# Fitting a nanobody to a DUF5666 domain

An aspartate, flanked on its β-strand by an asparagine and a valine, marks the site examined here. The target is a DUF5666 domain-containing protein from Candidatus Acidoferrum panamensis, possibly just one domain of it, and the binder is a nanobody. All structures and outcomes are computer predictions, and no binding was measured.

Target sequence: MPVIQKEISVAANSVNDNILSGSSFEFLRSNSVVSIGLTGSATGLVANIQSGADIVLEESPLIVKTTMPVIPDDFAYNDVGVAGDRLVLRVRNTTAGALTVRAIVQVTSL

Starting nanobody: EVQLVESGGGLVQAGGSLRLSCVASGIDLEKGIIAWYRQPPGNERDWVATINRRITLLADSVKGRFTVSRDNAKNTLYLQMNSLEPEDTATYYCWDARNQIWGQGTLVTVSS

Computed backbone of the complex, before any changes:
Amino acid sequence: MPVIQKEISVAANSVNDNILSGSSFEFLRSNSVVSIGLTGSATGLVANIQSGADIVLEESPLIVKTTMPVIPDDFAYNDVGVAGDRLVLRVRNTTAGALTVRAIVQVTSL
Amino acid sequence: EVQLVESGGGLVQAGGSLRLSCVASGIDLEKGIIAWYRQPPGNERDWVATINRRITLLADSVKGRFTVSRDNAKNTLYLQMNSLEPEDTATYYCWDARNQIWGQGTLVTVSS
Repeated sequence: MPVIQKEISVAANSVNDNILSGSSFEFLRSNSVVSIGLTGSATGLVANIQSGADIVLEESPLIVKTTMPVIPDDFAYNDVGVAGDRLVLRVRNTTAGALTVRAIVQVTSL
Repeated sequence: EVQLVESGGGLVQAGGSLRLSCVASGIDLEKGIIAWYRQPPGNERDWVATINRRITLLADSVKGRFTVSRDNAKNTLYLQMNSLEPEDTATYYCWDARNQIWGQGTLVTVSS
């Protein structure tokens, strides 16, 4: 079961346009169940998730946790993805200090 | 406790139709990601169809012959199988993606 784990610093008042950019999960190879857990080091991180042309999570605050999210308890997103879809996980830091995003992404082929 | 129970299998002649049911308890199928799989004799389970609130997907091998639907009042998923062929012979299972729970299966035998 393939899983990608990411820990990324997002600078003050900045955006990471796609945490998944360049990863093996950026483009779905098959119809899949996509599970994404997200945590932030403090209040003030918001996420947007796209699958293909569909916006599936918009400006959603991250759960505050200092550890890696645990699936399924910390799901931000759990849905069906279509082969060929691009997954975009955009994170915006709304605060005046750098914050850490921790993500776990699991793609289960159907 | 999550439980899925398939029914509606049986013996049918090629060209015939069957409707399978998957009754769920412990989960709300309307909010779930639920799939049909099938396991031909002596082979691995193959994906057949998936449904959630937003979309329905079917394997290429069954497109045009099978449809999937849901009755939310009965918390039941259906697989309508038309134009059945002998290669459709398999035990059919429903699967809940979130909890990774399988039903017991229902046997479909298609005779020529």

Residues are numbered sequentially along each chain, with no antibody numbering scheme. Each mutant is made from the best design so far, the incumbent, and compared with it.

## CDR1, CDR3 and the hydrophobic contacts

The first mutant is D28T+R98S. The binder's Asp28, in CDR1, has no lasting contact with the target, while Arg98, in CDR3, rests on target Phe75. The pair presumably makes the binder superior to the starting design, and the mutant becomes the incumbent. Ser98 hydrogen-bonds to target Asn78, and Thr28 stays out of contact. The new bond may explain the gain, though neither substitution is tested alone.

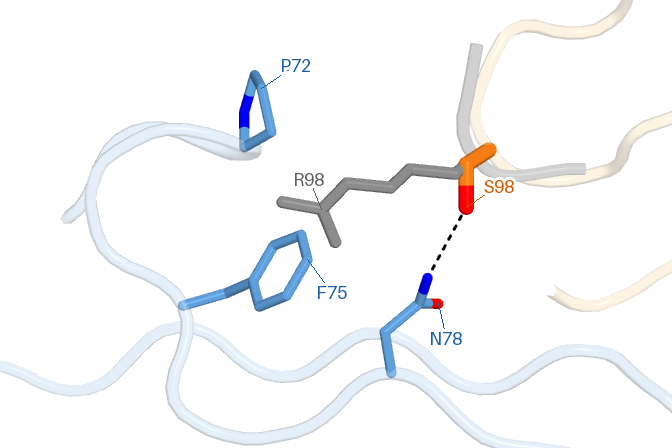
R98S near target Pro72, Phe75 and Asn78, with the old side chain gray, the new one orange and target residues blue. The close-ups each come from a single predicted structure, whose polar contacts are dashed; the text follows the consensus of the predictions, so the two can differ.

I33D+T50I alters the binder's Ile33 in CDR1, which lies against target Val33, Asn78, Asp79 and Val80, and Thr50 in CDR2, which touches target Leu110. This probably makes little difference to binding, so the incumbent stays. Asp33 keeps the valine contacts but brings negative charge near Asp79, while Ile50 reaches Val80 as well as Leu110. Added hydrophobic packing may offset the repulsion.

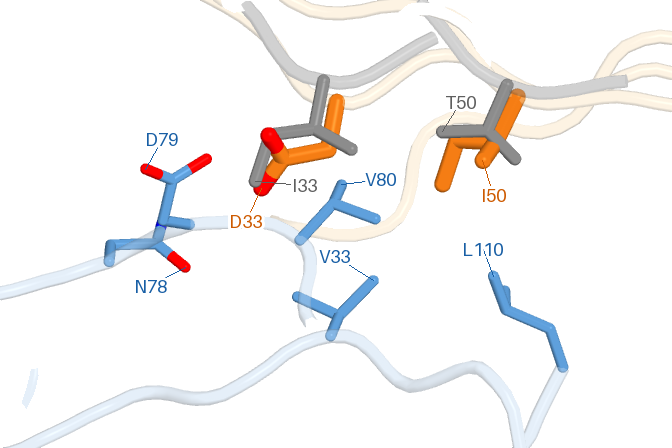
I33D+T50I with target Val33, Asn78, Asp79, Val80 and Leu110.

In L57M+A97K, the residues replaced are CDR2's Leu57, nestled against target Asn31, Val80 and Val82, and CDR3's Ala97, against target Val33. In the model, this renders the binder far less sticky toward the target. No reliable binding mode emerges. A long, charged lysine may fit poorly beside a valine, but the methionine could also contribute.

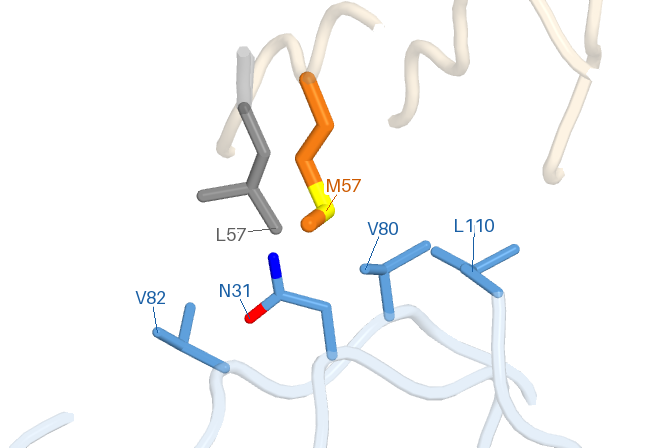
L57M with target Asn31, Val80, Val82 and Leu110.

I33V+L57Y shortens the binder's Ile33 and enlarges Leu57, both of which touch target Val80. The predicted hold on the target is much looser, and the nanobody cannot be placed with confidence. Since even aspartate is tolerated at binder position 33 alongside T50I, the bulky tyrosine is the likelier cause.

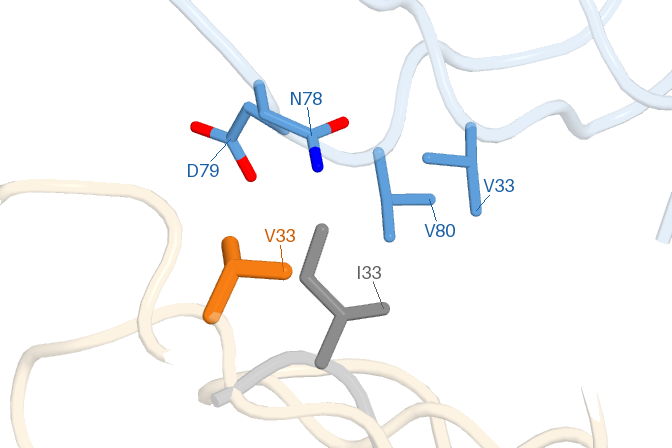
I33V with target Val33, Asn78, Asp79 and Val80.

## CDR2 and CDR3 along the Asn78–Val80 strand

N52S+R53P changes adjacent CDR2 residues. Asn52 hydrogen-bonds to target Asp79 and leans on Val80, whereas Arg53 has no persistent contact. Predicted affinity improves, and this mutant takes over as incumbent. Ser52 preserves the asparagine's interactions, and Pro53 grazes Asp79. The neighboring Arg54 trades its salt bridge with Asp79 for a hydrogen bond from its own backbone, and also bonds to target Tyr77; the binder's Ile33 loses Val80. A smaller side chain followed by a rigid proline may settle the loop against the strand.

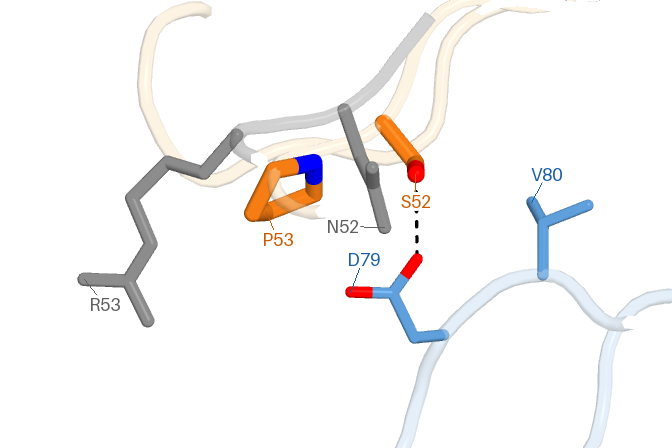
N52S+R53P with target Asp79 and Val80.

I34L+S98R replaces Ile34, a CDR1 residue outside the interface, and Ser98, which now only brushes target Asn78. With both applied, binding is presumably enhanced, and both are carried forward. Leu34 makes no steady contact, but the restored Arg98 hydrogen-bonds to Asn78, including its backbone. The binder's Arg54 exchanges its Tyr77 bond for one to the backbone of target Ser51 and packs against target Asp54 and Asp79, while Leu57 leaves Val80.

Arginine at position 98 originally lay on Phe75 instead. Its value may therefore depend on the surrounding loops, although Leu34 could share the credit.

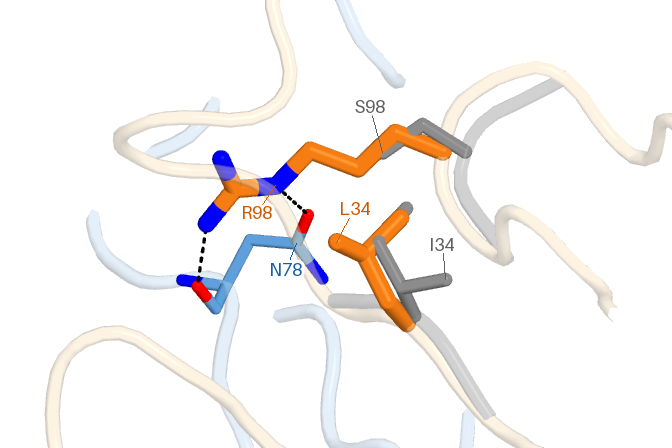
S98R+I34L with target Asn78.

P53R+I55G removes CDR2's Pro53, in glancing contact with target Asp79, and Ile55, which covers target Val80. The pair presumably makes the binder far inferior to the incumbent. Arg53 forms a salt bridge with Asp79 and Arg98 picks up Phe75, but Gly55 makes no stable contact. Ser52 loses Val80, and Arg54 loses its backbone-mediated bonds with Ser51 and Asp79. The new salt bridge apparently cannot compensate for lost packing and a more flexible loop.

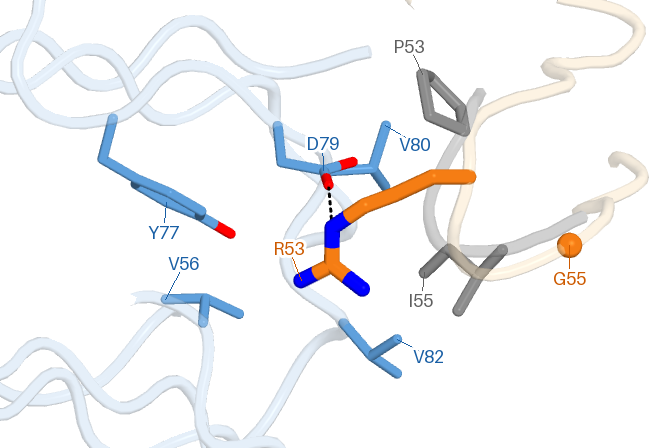
P53R+I55G with target Val56, Tyr77, Asp79, Val80 and Val82.

R54N+R98Q replaces Arg98, bonded to target Asn78, and CDR2's Arg54. The latter forms salt bridges with target Asp54 and Asp85, hydrogen-bonds to the Ser51 and Val80 backbones, and lies against Val56 and Asp79. The change probably impairs binding severely. Asn54 touches and bonds to Asp79 only, while Gln98 shifts onto target Pro72 and Phe75. These shorter, neutral amides seem unable to reproduce arginine's reach, and Asn54 offers no charge to complement the aspartates.

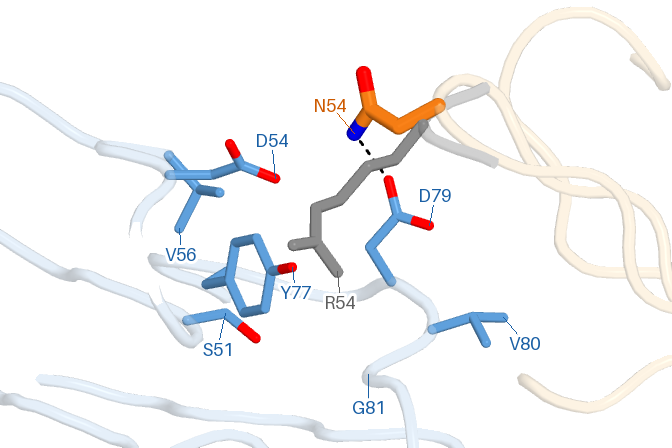
R54N with target Ser51, Asp54, Val56, Tyr77, Asp79, Val80 and Gly81.

## The periphery and the length of CDR2

K31Y+L58I changes Lys31 in CDR1 and Leu58 in CDR2, neither in regular contact with the target. The modelled binder is about as sticky as before, and the incumbent is retained. The new residues also stay clear, which plausibly explains the result, although Arg54 loses its packing against target Asp54.

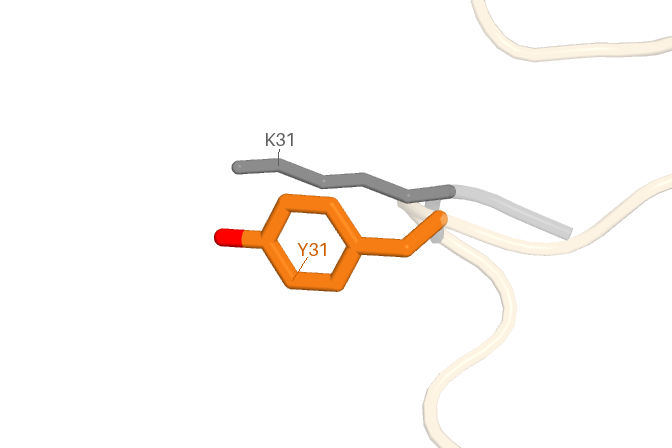
K31Y, with no target residue close enough to be drawn.

P53V+L57V puts valine in place of the binder's Pro53, at the edge of target Asp79, and Leu57, against target Asn31. The expected hold is looser. Val57 still reaches Asn31, but Val53 has no steady partner. Ser52 loses Val80, and Arg54 gives up its Ser51 bond and Asp54 packing while bonding to Tyr77 again. This partial return to the earlier arrangement suggests that CDR2 has shifted, perhaps for want of the proline.

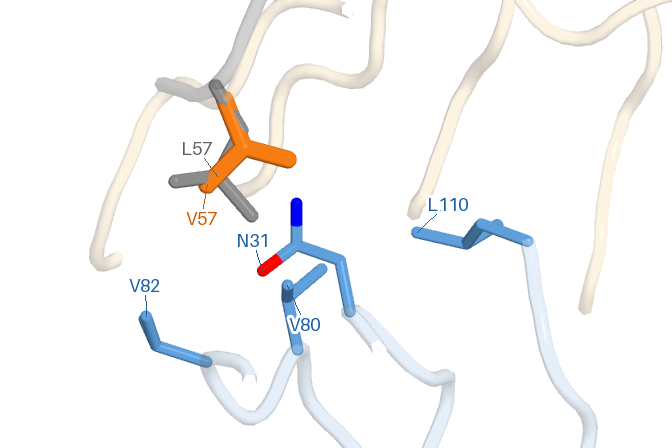
L57V with target Asn31, Val80, Val82 and Leu110.

R54D+L57S reverses the charge of the binder's Arg54, partner to target Asp54 and Asp85, and shrinks Leu57 beside Asn31. Computed affinity is greatly reduced, with no convincing complex. A carboxylate among the target's aspartates would be repelled, and serine offers little of leucine's packing surface.

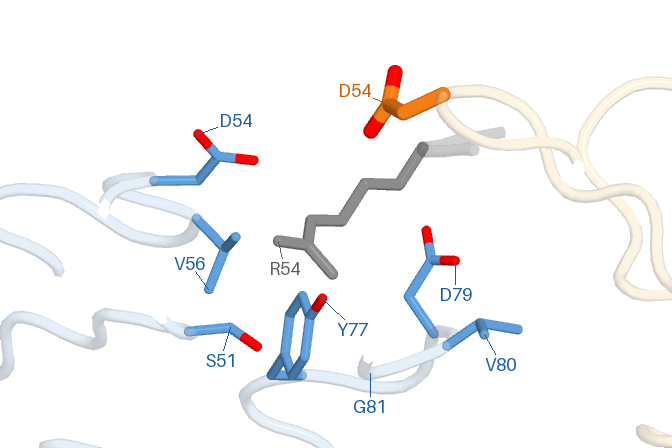
R54D, laid onto the earlier design's pose, with target Ser51, Asp54, Val56, Asp79 and Val80.

S52N+I55G alters the binder's Ser52 and Ile55, both touching target Val80, with the serine also bonded to Asp79. With these applied, binding is presumably much reduced. The model finds no dependable placement. Asparagine at 52 was compatible with the starting complex, while both Gly55 mutants fare badly, so suspicion falls mainly on the loss of isoleucine.

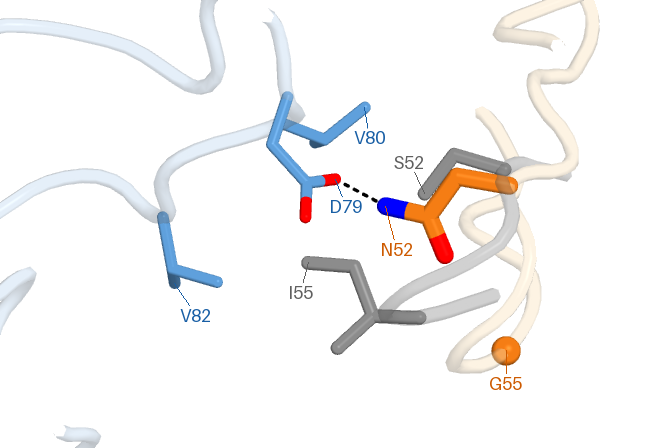
S52N+I55G with target Asp79, Val80 and Val82.

## From CDR2 across to target Val33 and Leu110

S52R+A97Y enlarges the binder's Ser52, bonded to target Asp79, and Ala97, now just skimming target Val33. This presumably leaves the binder far inferior to the incumbent, and its position on the target becomes uncertain. Arginine could in principle pair with Asp79, but either large side chain may crowd a close-fitting surface.

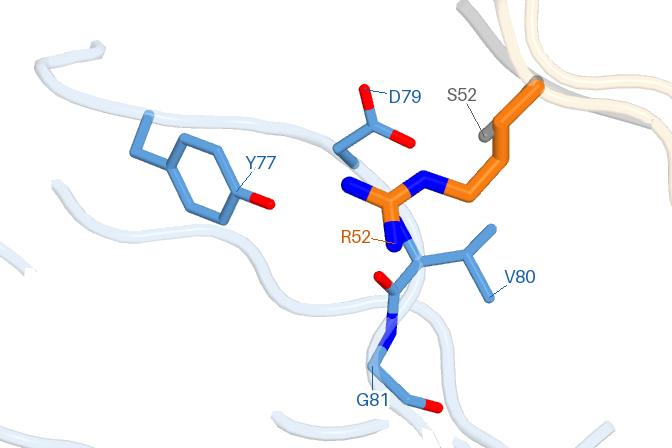
S52R, laid onto the earlier design's pose, with target Tyr77, Asp79, Val80 and Gly81.

I33H+R98F introduces rings at the binder's Ile33, which contacts target Val33, Asn78 and Asp79, and Arg98, which bonds to Asn78. It probably impairs binding greatly, and no trustworthy complex results. Phenylalanine's side chain cannot donate hydrogen bonds, and histidine may be the wrong shape for isoleucine's space.

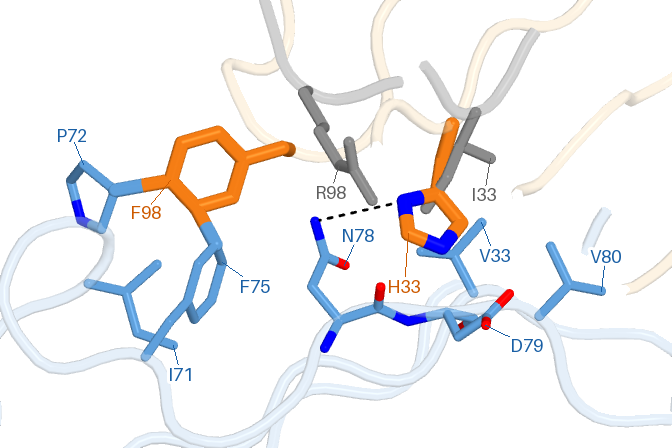
I33H+R98F with target Val33, Pro72, Phe75, Asn78, Asp79 and Val80.

P53D+R54N replaces the binder's Pro53, beside target Asp79, and Arg54, with its salt bridges and backbone bonds. In the model, the binder becomes less sticky. Asp53 finds no partner, Asn54 again engages only Asp79, and Ser52 loses Val80. The drop is milder than for R54N+R98Q, hinting that keeping Arg98 helps, though P53D complicates the comparison.

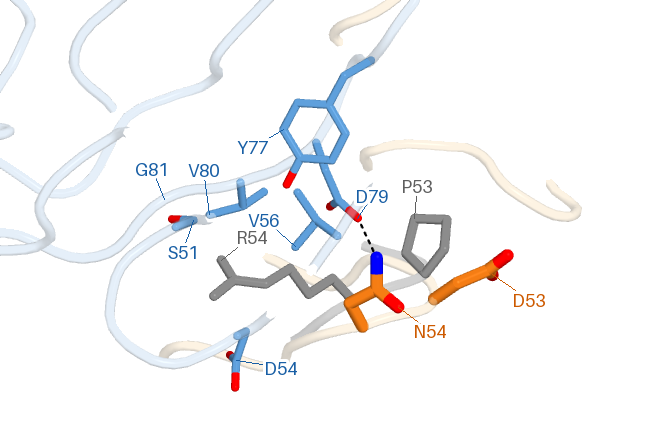
R54N+P53D with target Ser51, Asp54, Val56, Asp79 and Val80.

T50Y+R98Q changes the binder's Thr50, against target Leu110, and Arg98, against Asn78. The predicted hold is far looser. Tyr50 touches Leu110, but framework residues Tyr37 and Trp47 no longer do. Gln98 scarcely reaches Asn78, and Arg54 loses its Ser51 bond. Tyrosine may push the framework away while glutamine weakens the CDR3 contact.

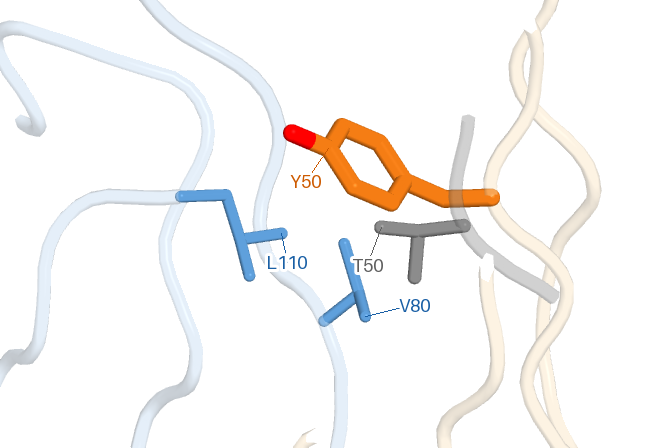
T50Y with target Val80 and Leu110.

S52I+A97R removes the hydroxyl of the binder's Ser52, which bonds to target Asp79, and lengthens Ala97 beside target Val33. Expected affinity falls sharply, and no credible binding mode remains. Isoleucine's side chain cannot replace the hydrogen bond, and arginine may be too large for position 97.

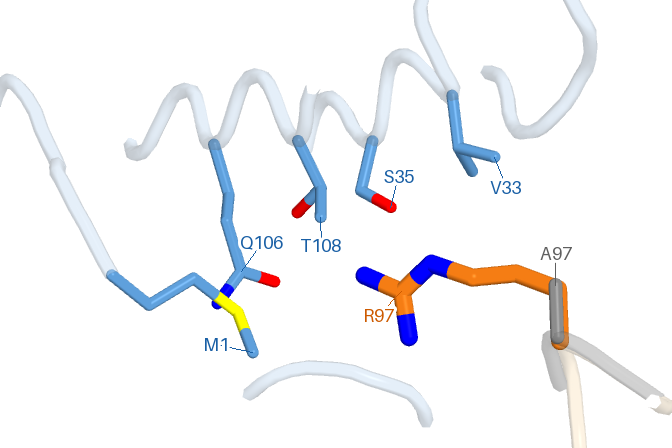
A97R, laid onto the earlier design's pose, with target Met1, Val33, Ser35, Gln106 and Thr108.

S52H+W95A pairs a change at Ser52, next to target Asp79 and Val80, with one at CDR3's Trp95, which rests on target Val33. With both applied, binding is presumably greatly weakened. The complex is too uncertain to assign contacts, but histidine may crowd the strand while alanine leaves a gap over Val33.

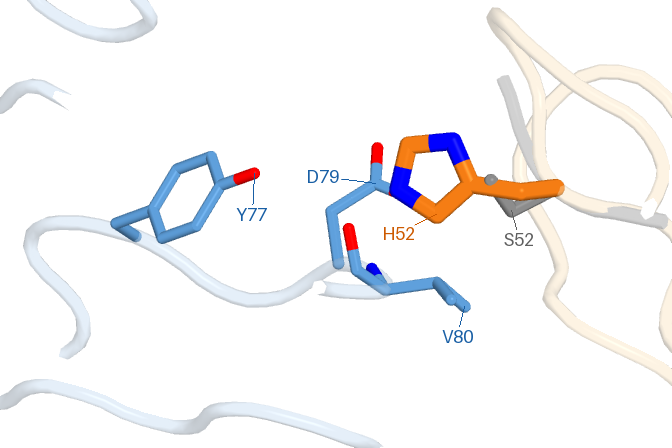
S52H, laid onto the earlier design's pose, with target Tyr77, Asp79 and Val80.

S52D+W95M revisits the binder's Ser52, at target Asp79, and Trp95, at target Val33. The mutant is presumably far inferior to the incumbent, again without a well-defined complex. Aspartate would face a like charge, and methionine lacks tryptophan's broad ring, so either could be responsible.

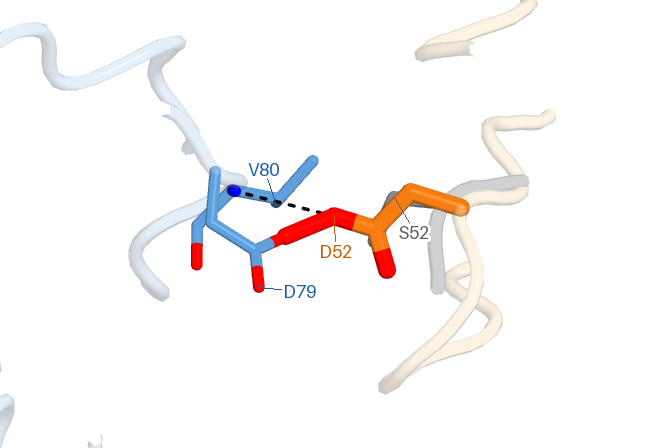
S52D with target Asp79 and Val80.

## What the site asks of a binder

The best design is the one obtained with I34L+S98R. Relative to the start it carries D28T+I34L+N52S+R53P, with Arg98 restored. It is predicted to bind far better, although its modelled interface is only moderately confident.

Final nanobody: EVQLVESGGGLVQAGGSLRLSCVASGITLEKGILAWYRQPPGNERDWVATISPRITLLADSVKGRFTVSRDNAKNTLYLQMNSLEPEDTATYYCWDARNQIWGQGTLVTVSS

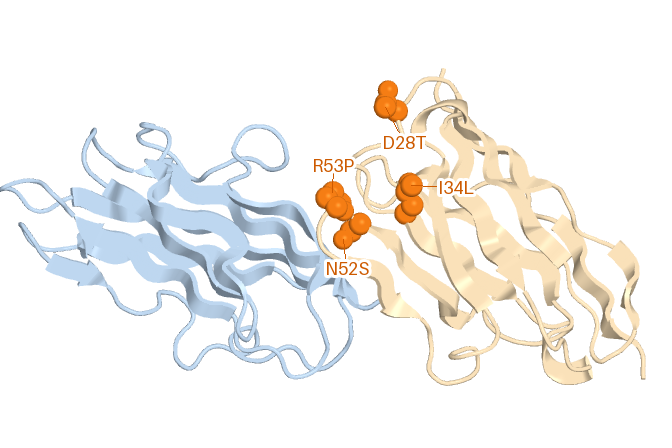
The whole final complex, with the target pale blue, the binder pale orange and side chains that differ from the start as orange spheres.

The predictions favor a binder that follows the target's Asn78–Val80 strand closely. In CDR2, they favor a small hydrogen-bond donor at 52 for Asp79, proline at 53, arginine at 54 to reach target Asp54 and Asp85, and isoleucine at 55 over Val80. In this setting, arginine at 98 suits Asn78. Hydrophobic support comes from the binder's Ile33 and Trp95 on target Val33 and from Tyr37, Trp47 and Thr50 around Leu110, with Leu57 against Asn31.

The predictions disfavor negative charge at binder positions 52 to 54, glycine at 55, large side chains at 52 and 97, tyrosine at 50 or 57, and loss of Trp95. Because every substitution was tested with a partner, these preferences remain inferences about individual positions.